Nanobody variants against a bacterial SUI1 domain-containing protein

The target was a bacterial SUI1 domain-containing protein: MSKNKKNRDGVVFSTNPDFEYDYQQDETIATLPPQQQDLRVQLDKKARGGKKVTLITGFVGQDEDLQTLGKTLKNKCGVGGSAKDNEIMIQGDFRDKVMQVLLDLGYKAKKAGG

The starting nanobody, numbered sequentially along its chain, was: QVQLQESGGGLVQPGGSLRLSCAASGFTAKRFIDSWVRQAPGEGREWVSSIRGDGSRTYYADSVKGRFTIARDNVKNTLYLLMDSLKSDDTAVYYCARYDFTSAGVTLSWGQGTQVTVSS

The predicted pose of the binder on its target:
Amino acid sequence: MSKNKKNRDGVVFSTNPDFEYDYQQDETIATLPPQQQDLRVQLDKKARGGKKVTLITGFVGQDEDLQTLGKTLKNKCGVGGSAKDNEIMIQGDFRDKVMQVLLDLGYKAKKAGG
Amino acid sequence: QVQLQESGGGLVQPGGSLRLSCAASGFTAKRFIDSWVRQAPGEGREWVSSIRGDGSRTYYADSVKGRFTIARDNVKNTLYLLMDSLKSDDTAVYYCARYDFTSAGVTLSWGQGTQVTVSS
């Protein structure tokens, strides 16, 4: 069943959950539940002088939901960052903290690289 | 903050059926995902199934696919898990959980859990 209205605009009955099979052309990518994500958390050293960034990759879903997860990670780490293009960037080396927050929220996540 | 309350657990024989309910009250975010998560004695939590708040997509762990059906009634703000062909491996406390996607970030809320026991 295709989505005709936002949840706030009307009554939405329980739908048959699998009737969207194979209709890629009328659907944006649905954000996967945390347990269906396969996230990677790694240290990224882009700048000369040893500036470090924690990079989270592998997110599948809408950009709005990615940005919301990015806000949680930034707030929990107390630093700046960005979220776009299915990636989240957290300033500094916060790999362990990011892993803890993601696992506590039920995401599948692993450290990648070294 | 959303409040979640499960019901419908109980004792059933192998091959039996149960319907779990999770009533949600209080805050409801525009974007959310509802989930069932179970915990068997002495085990970690195991994700079972999820549904988007608008009902557009459902997701199942391989261990329950074809036997369990997740659904929502958005008028009653109630999440369901219809469990068929129950096995002893399905014995667990079943929790509903809601992931809210708000301007303040992602939040995770849990219900209290309901016991499902499949007798051997």

All structures and outcomes described here were predicted by a model, and none was measured in an experiment.

Trial 1 put lysine in place of Arg31 in the binder's CDR1. Predicted affinity was essentially unchanged, so the starting design remained the parent, the best design so far and the basis for the next swap. Arginine had formed salt bridges with the target's Glu64 and Asp65 and a hydrogen bond to its Gln62. Lysine kept all of these in a shifted pose, resting against Asp65 instead of Glu64. Either long, positive side chain appeared to suit this acidic patch.

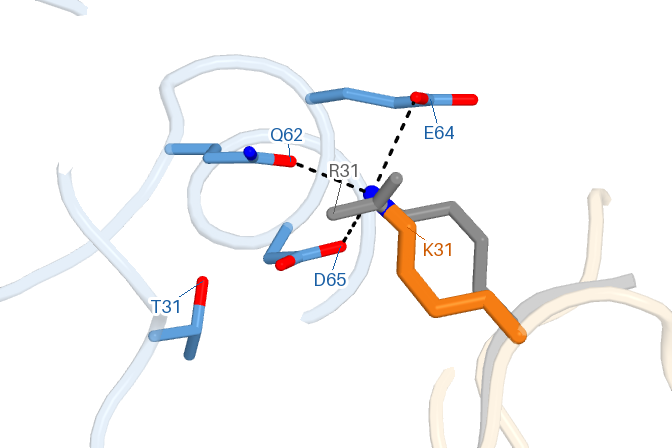
Lysine in place of Arg31 near target Gln62, Glu64 and Asp65, with the old side chain gray, the new one orange and target residues blue. Each close-up shows one of several predicted models, with close polar atoms joined by dashes; the text counts only contacts that most of the models share.

Trial 2 combined serine in place of Lys30 in CDR1 with proline in place of Ser103 in CDR3. The calculation showed no clear preference, and the parent stayed. Neither residue at position 30 touched the target consistently. Binder position 103 held its hydrogen bond to target Lys71 although the pose moved. That bond came from the binder's backbone, which may explain why such a different side chain was tolerated.

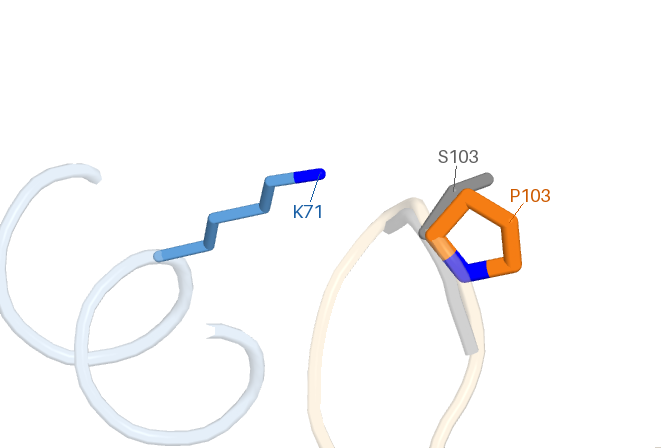
Proline in place of Ser103 beside target Lys71, with the old binder laid onto the new pose.

Trial 3 made two CDR3 swaps, glycine in place of Thr102 and aspartate in place of Ala104. Predicted affinity rose, and this variant became the parent. Glycine, like threonine, only grazed target Thr68. Alanine had brushed target Asn75, while aspartate lightly touched Lys71 as well. A negative charge near that lysine may have helped, as may the backbone freedom of glycine, but neither swap was tested alone.

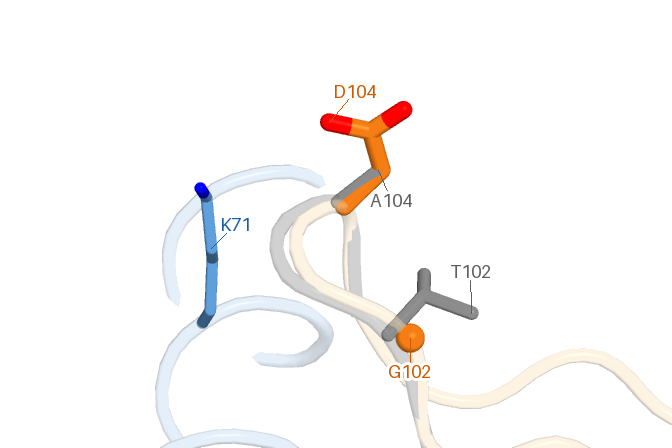
Aspartate in place of Ala104 and glycine in place of Thr102, with target Lys71.

Trial 4 put valine in place of Ser50 in CDR2. It was strongly disfavored by the calculation and was dropped. Both residues lay against target Pro33, but with valine the pose moved. The binder's framework residue Trp47 came away from target Gln36, and its Tyr99 lost a hydrogen bond to target Gln35. The space beside Pro33 probably had too little room for a branched side chain, so that a small addition disturbed the neighboring contacts.

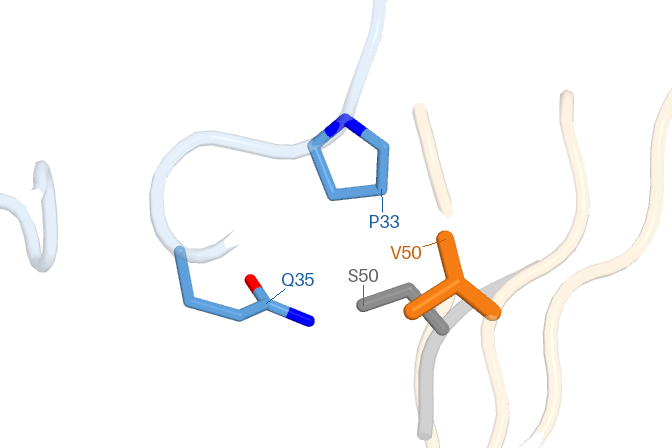
Valine in place of Ser50, with target Pro33 and Gln35.

Trial 5 paired tyrosine in place of Arg52 in CDR2 with proline in place of Ser103. Predicted affinity fell, and the parent was kept. Tyrosine reproduced arginine's contact with target Ala30 and its hydrogen bond to the backbone of target Thr31, adding some packing there. Proline preserved the backbone bond to target Lys71. The visible losses were at binder Arg31, which no longer bonded to target Gln62 or packed against Glu64. Since proline had been tolerated in trial 2, tyrosine was the likelier cause.

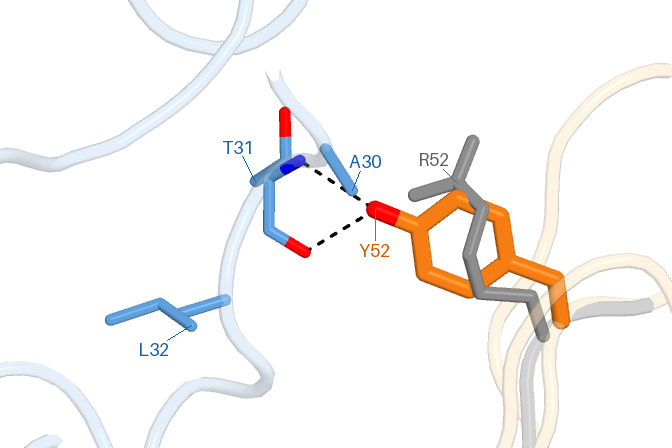
Tyrosine in place of Arg52, with target Ala30, Thr31 and Leu32.

Trial 6 introduced lysine in place of Arg52 and, in CDR3, arginine in place of Tyr99. Predicted affinity fell steeply, and neither swap was retained. In the parent, Arg52 had met target Ala30 and Thr31, while Tyr99 had lain against target Pro34 and hydrogen-bonded to Gln35 and the backbone of Leu105. The variant could not be placed reliably on the target. Losing a flat ring against proline was a plausible cost, though the swap at 52 could also have contributed.

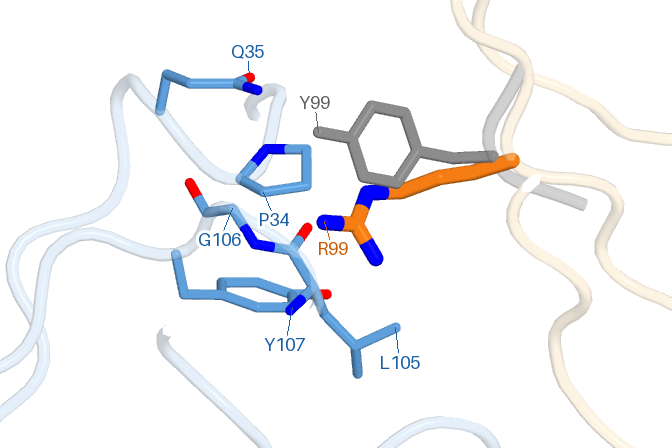
Arginine in place of Tyr99, laid onto the earlier design's pose near target Pro34, Gln35 and Leu105.

Trial 7 brought in tryptophan in place of Tyr99 and aspartate in place of Ser103. The pair was favored by the calculation and was carried forward in a new parent. Tryptophan gave up the hydrogen bond to target Gln35, kept the one to the backbone of target Leu105, and spread its larger ring across Pro34, Gln35 and Leu105. Aspartate maintained the backbone bond to target Lys71 and brought another negative charge near it. Broader packing, charge attraction or both could have produced the gain.

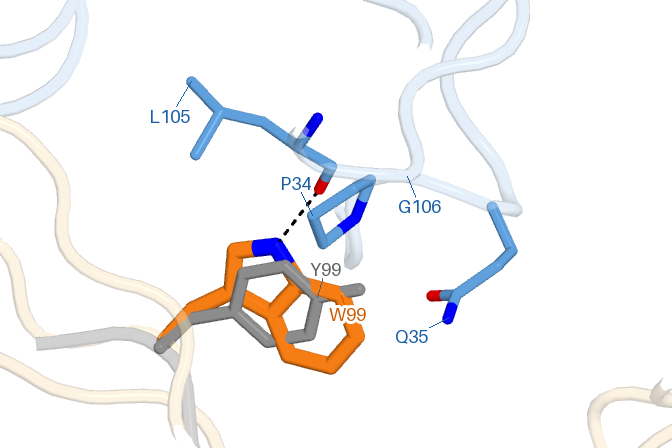
Tryptophan in place of Tyr99, with target Pro34, Gln35 and Leu105.

Trial 8 tested histidine in place of Arg31 with glutamate in place of Asp103. A large fall in predicted affinity left the parent unchanged. Histidine, shorter and mostly uncharged, made only a hydrogen bond to target Asp65, losing the salt bridges to Glu64 and Asp65 and the bond to Gln62. Glutamate kept the backbone bond to target Lys71. The contacts pointed to the missing charge at 31, consistent with lysine's tolerance there, but a cost from glutamate could not be excluded.

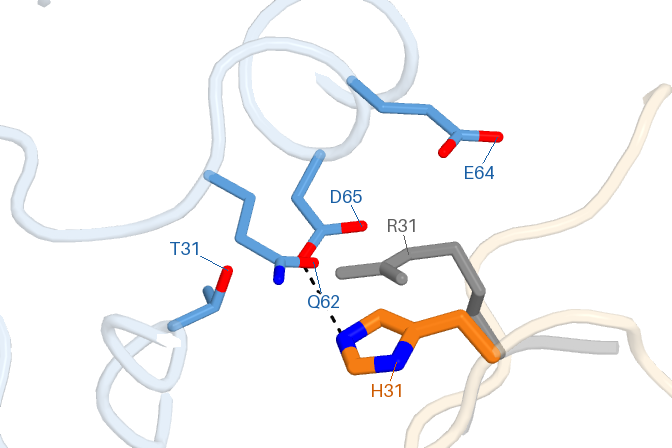
Histidine in place of Arg31, with target Gln62, Glu64 and Asp65.

Trial 9 put histidine in place of Trp99. Predicted affinity rose, making this the parent. The smaller ring still lay on target Pro34 and bonded to the backbone of target Leu105, but no longer packed against Gln35 or Leu105. Elsewhere, binder Arg31 exchanged its hydrogen bond to target Gln62 for one to Thr68. The gain belonged to this single swap, although the contacts did not clearly explain it. A compact ring may have let the surrounding interface settle better.

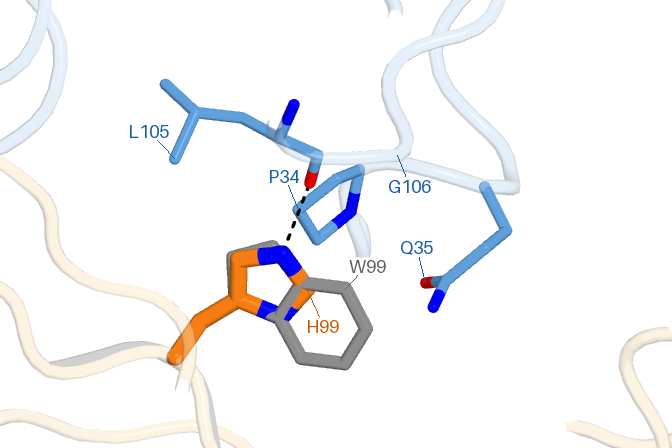
Histidine in place of Trp99, with target Pro34, Gln35 and Leu105.

Trial 10 placed arginine in place of Tyr59 in CDR2. Predicted affinity held about level, and the swap was not adopted. Arginine covered target Leu32 and Pro33 as tyrosine had, while binder Arg52 lost its contact with target Ala30. The hydrocarbon stretch of arginine could apparently stand in for an aromatic ring on this surface.

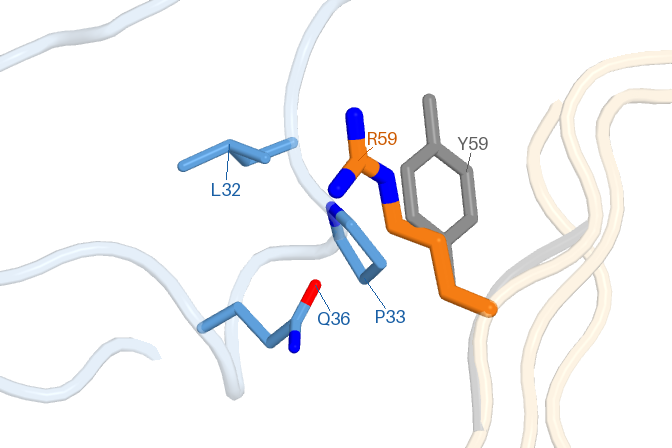
Arginine in place of Tyr59 near target Leu32, Pro33 and Gln36, with the old binder laid onto the new pose.

Trial 11 put proline in place of Ile33 in the binder's CDR1. The calculation disfavored it heavily, so isoleucine stayed. Isoleucine had made a nonpolar contact with the target's own Pro33, and the variant gave no dependable pose to compare. Proline has less reach, restricts the backbone and lacks an amide hydrogen, so it may have damaged both that contact and the local fold.

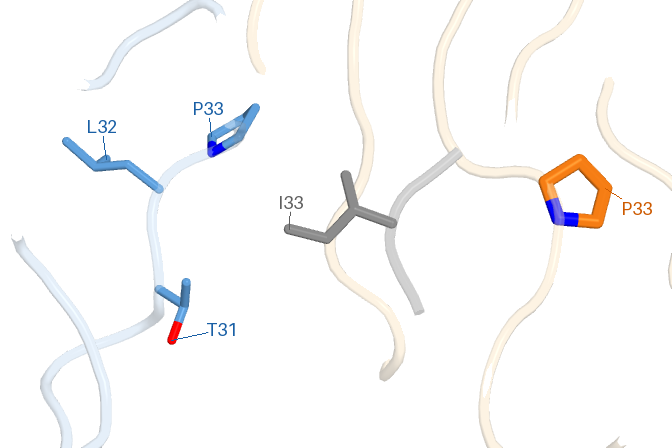
Proline in place of binder Ile33, laid onto the earlier design's pose near target Thr31, Leu32 and Pro33.

Trial 12 joined tryptophan in place of Ser35, at the end of CDR1, with glutamate in place of Asp103. Predicted affinity fell, and both were set aside. Serine had scarcely reached target Gln35, whereas tryptophan pressed against it and Pro34. Glutamate again kept the backbone bond to target Lys71. In the shifted pose, binder His99 gained packing and a hydrogen bond with target Tyr107, but Arg31 lost its hold on target Glu64 and Thr68. The added contacts seemed not to repay that loss, though glutamate, also present in trial 8, may have shared the blame.

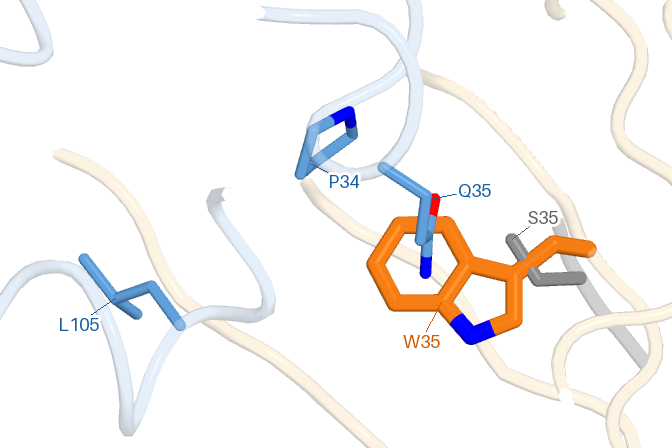
Tryptophan in place of Ser35, with target Pro34, Gln35 and Leu105.

Trial 13 used tyrosine in place of Gly102 and isoleucine in place of Asp104 in the binder's CDR3. The pair was strongly disfavored by the calculation, and the parent stood. The old residues had only skimmed the target helix, glycine at Thr68 and aspartate at Lys71, Thr72 and Asn75. No trustworthy pose emerged for the variant, so contacts could not explain the result. Added bulk may have altered the loop's shape, and a negative charge near Lys71 was also gone.

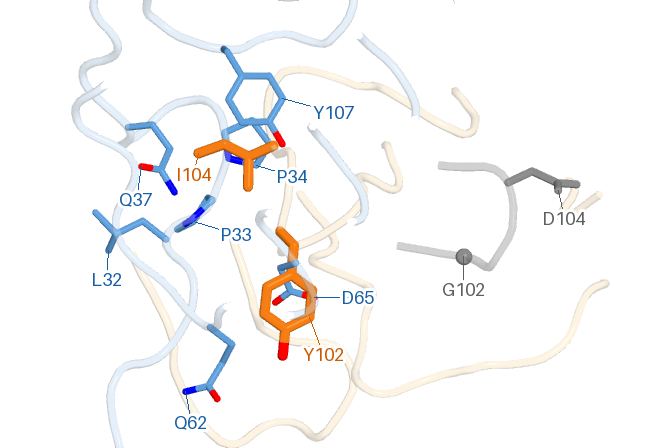
Isoleucine in place of binder Asp104 and tyrosine in place of Gly102, laid onto the earlier design's pose with target Pro33, Pro34, Asp65 and Tyr107.

Trial 14 put histidine in place of Gly102 and tyrosine in place of Leu108, both in CDR3. Predicted affinity fell sharply, and neither went forward. Binder Leu108 had made a hydrophobic contact with target Leu105, while Gly102 had hardly touched target Thr68. Again the variant's placement was uncertain. Tyrosine may have been too large for the leucine's site, or the loop may have needed a small residue at 102, as trial 13 also suggested.

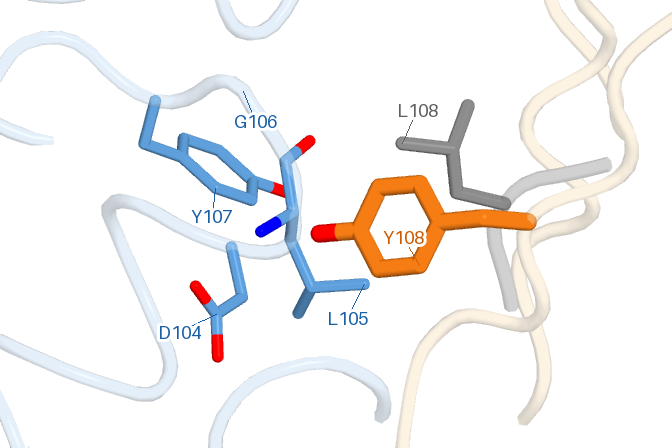
Tyrosine in place of Leu108, laid onto the earlier design's pose near target Asp104, Leu105 and Tyr107.

Trial 15 combined glutamine in place of Arg52 with tryptophan in place of Val106 in CDR3. The calculation disfavored this variant by a wide margin, and it was discarded. Glutamine bonded to the backbone of target Thr31 but lost arginine's contact with Ala30. Valine had nestled among target Thr68, Leu69 and Leu105. Tryptophan left Leu105, reached target Pro34 and Tyr107, and bonded to the backbone of Asp65, while its own backbone still bonded to Thr72. The pose moved, and binder Arg31 parted from target Glu64 and Thr68. As in trial 12, a bulky ring may have gained local contacts by displacing the binder.

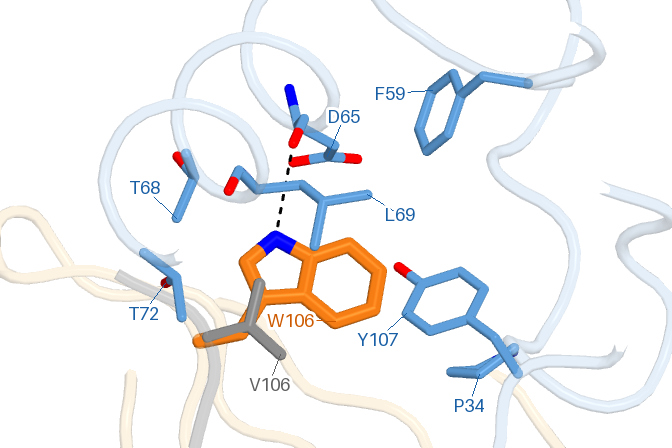
Tryptophan in place of Val106, with target Pro34, Asp65, Thr68, Leu69, Thr72 and Tyr107.

Trial 16 introduced leucine in place of Gly105 and isoleucine in place of Leu108 in CDR3. Predicted affinity fell far below that of the parent, which was kept. Glycine had sat lightly against target Thr68, Lys71 and Thr72. The new leucine leaned on Thr72, and isoleucine preserved the contact with the target's Leu105. Binder Phe101 lost its packing against target Thr68, which instead bonded to the backbone of binder Gly102. A side chain at 105 may have rearranged the loop against the helix, although the swaps were not separated.

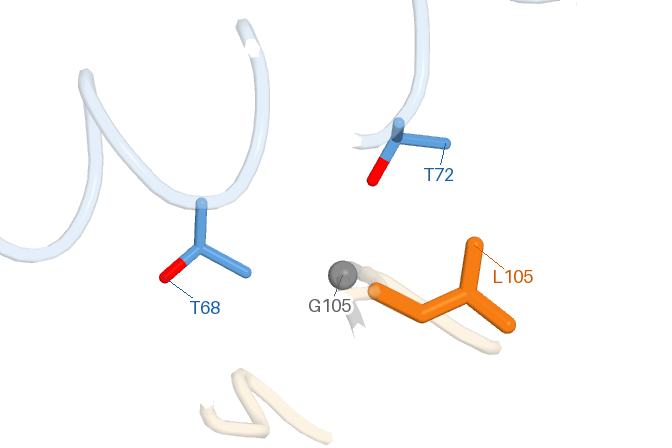
Leucine in place of binder Gly105, with target Thr68 and Thr72.

Trial 17 paired lysine in place of Arg31 with aspartate in place of Gly105. It was strongly disfavored by the calculation, leaving the parent as it was. Lysine kept the salt bridges to target Glu64 and Asp65 and bonded to Gln62 instead of Thr68. Aspartate only brushed target Thr68 and Thr72, forming no salt bridge with Lys71, and binder Tyr59 lost contact with target Leu32. Because lysine had been neutral in the starting design, the loss of glycine was the more probable cause, in keeping with trial 16.

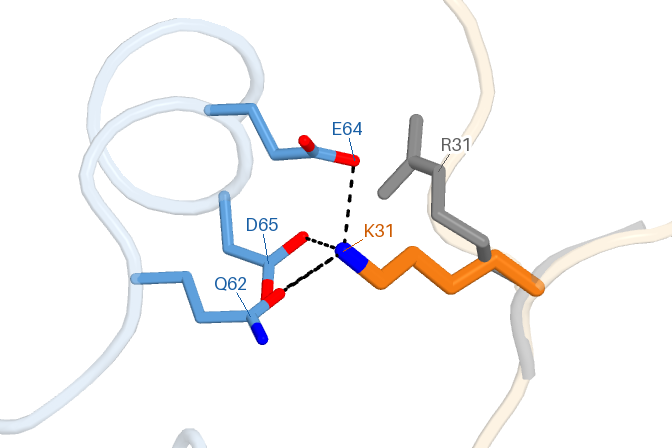
Lysine in place of Arg31 near target Gln62, Glu64 and Asp65, with the old binder laid onto the new pose.

The best design overall came from trial 9. It differed from the start at His99, Gly102, Asp103 and Asp104, all in CDR3, and had a far higher predicted affinity and a confidently modelled interface. Its sequence was: QVQLQESGGGLVQPGGSLRLSCAASGFTAKRFIDSWVRQAPGEGREWVSSIRGDGSRTYYADSVKGRFTIARDNVKNTLYLLMDSLKSDDTAVYYCARHDFGDDGVTLSWGQGTQVTVSS

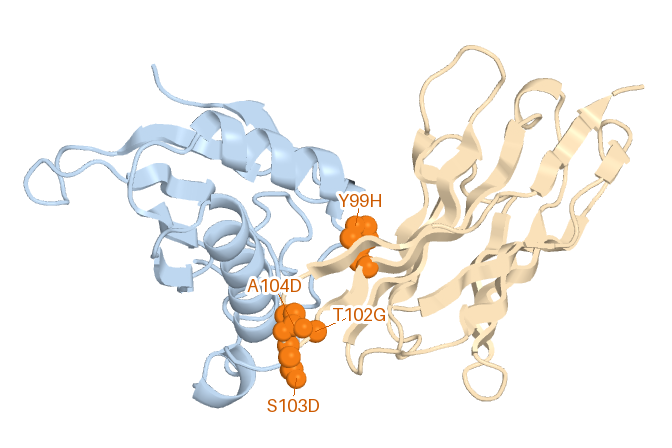
The whole final complex, with the target pale blue, the binder pale orange and side chains that differ from the start as orange spheres.

The predictions favored a binder with a long, positive side chain at position 31, facing target Glu64 and Asp65. Around target Pro33 they favored retaining the nonpolar Ile33 and small Ser50, with either tyrosine or arginine at 59. Binder Trp47 and Arg52 flanked this group, against target Gln35 and Gln36 and against Ala30 respectively. Position 99 did best with a ring that could lie on target Pro34 and bond to the backbone of target Leu105, histidine being preferred to tryptophan.

Along the target helix from Asp65 to Asn75, the favored CDR3 packed through Phe101 and Val106, made backbone hydrogen bonds from positions 103 and 106, and set Leu108 against the nearby target Leu105. It had glycines at 102 and 105 and aspartates at 103 and 104, though all of these preferences rested on paired swaps. The calculations argued directly against proline at binder position 33 and valine at 50. Less directly, they argued against removing the charge at 31, replacing Arg52, putting arginine at 99, or adding bulk at 35, 102, 105 or 106, even where the larger residue touched more of the target.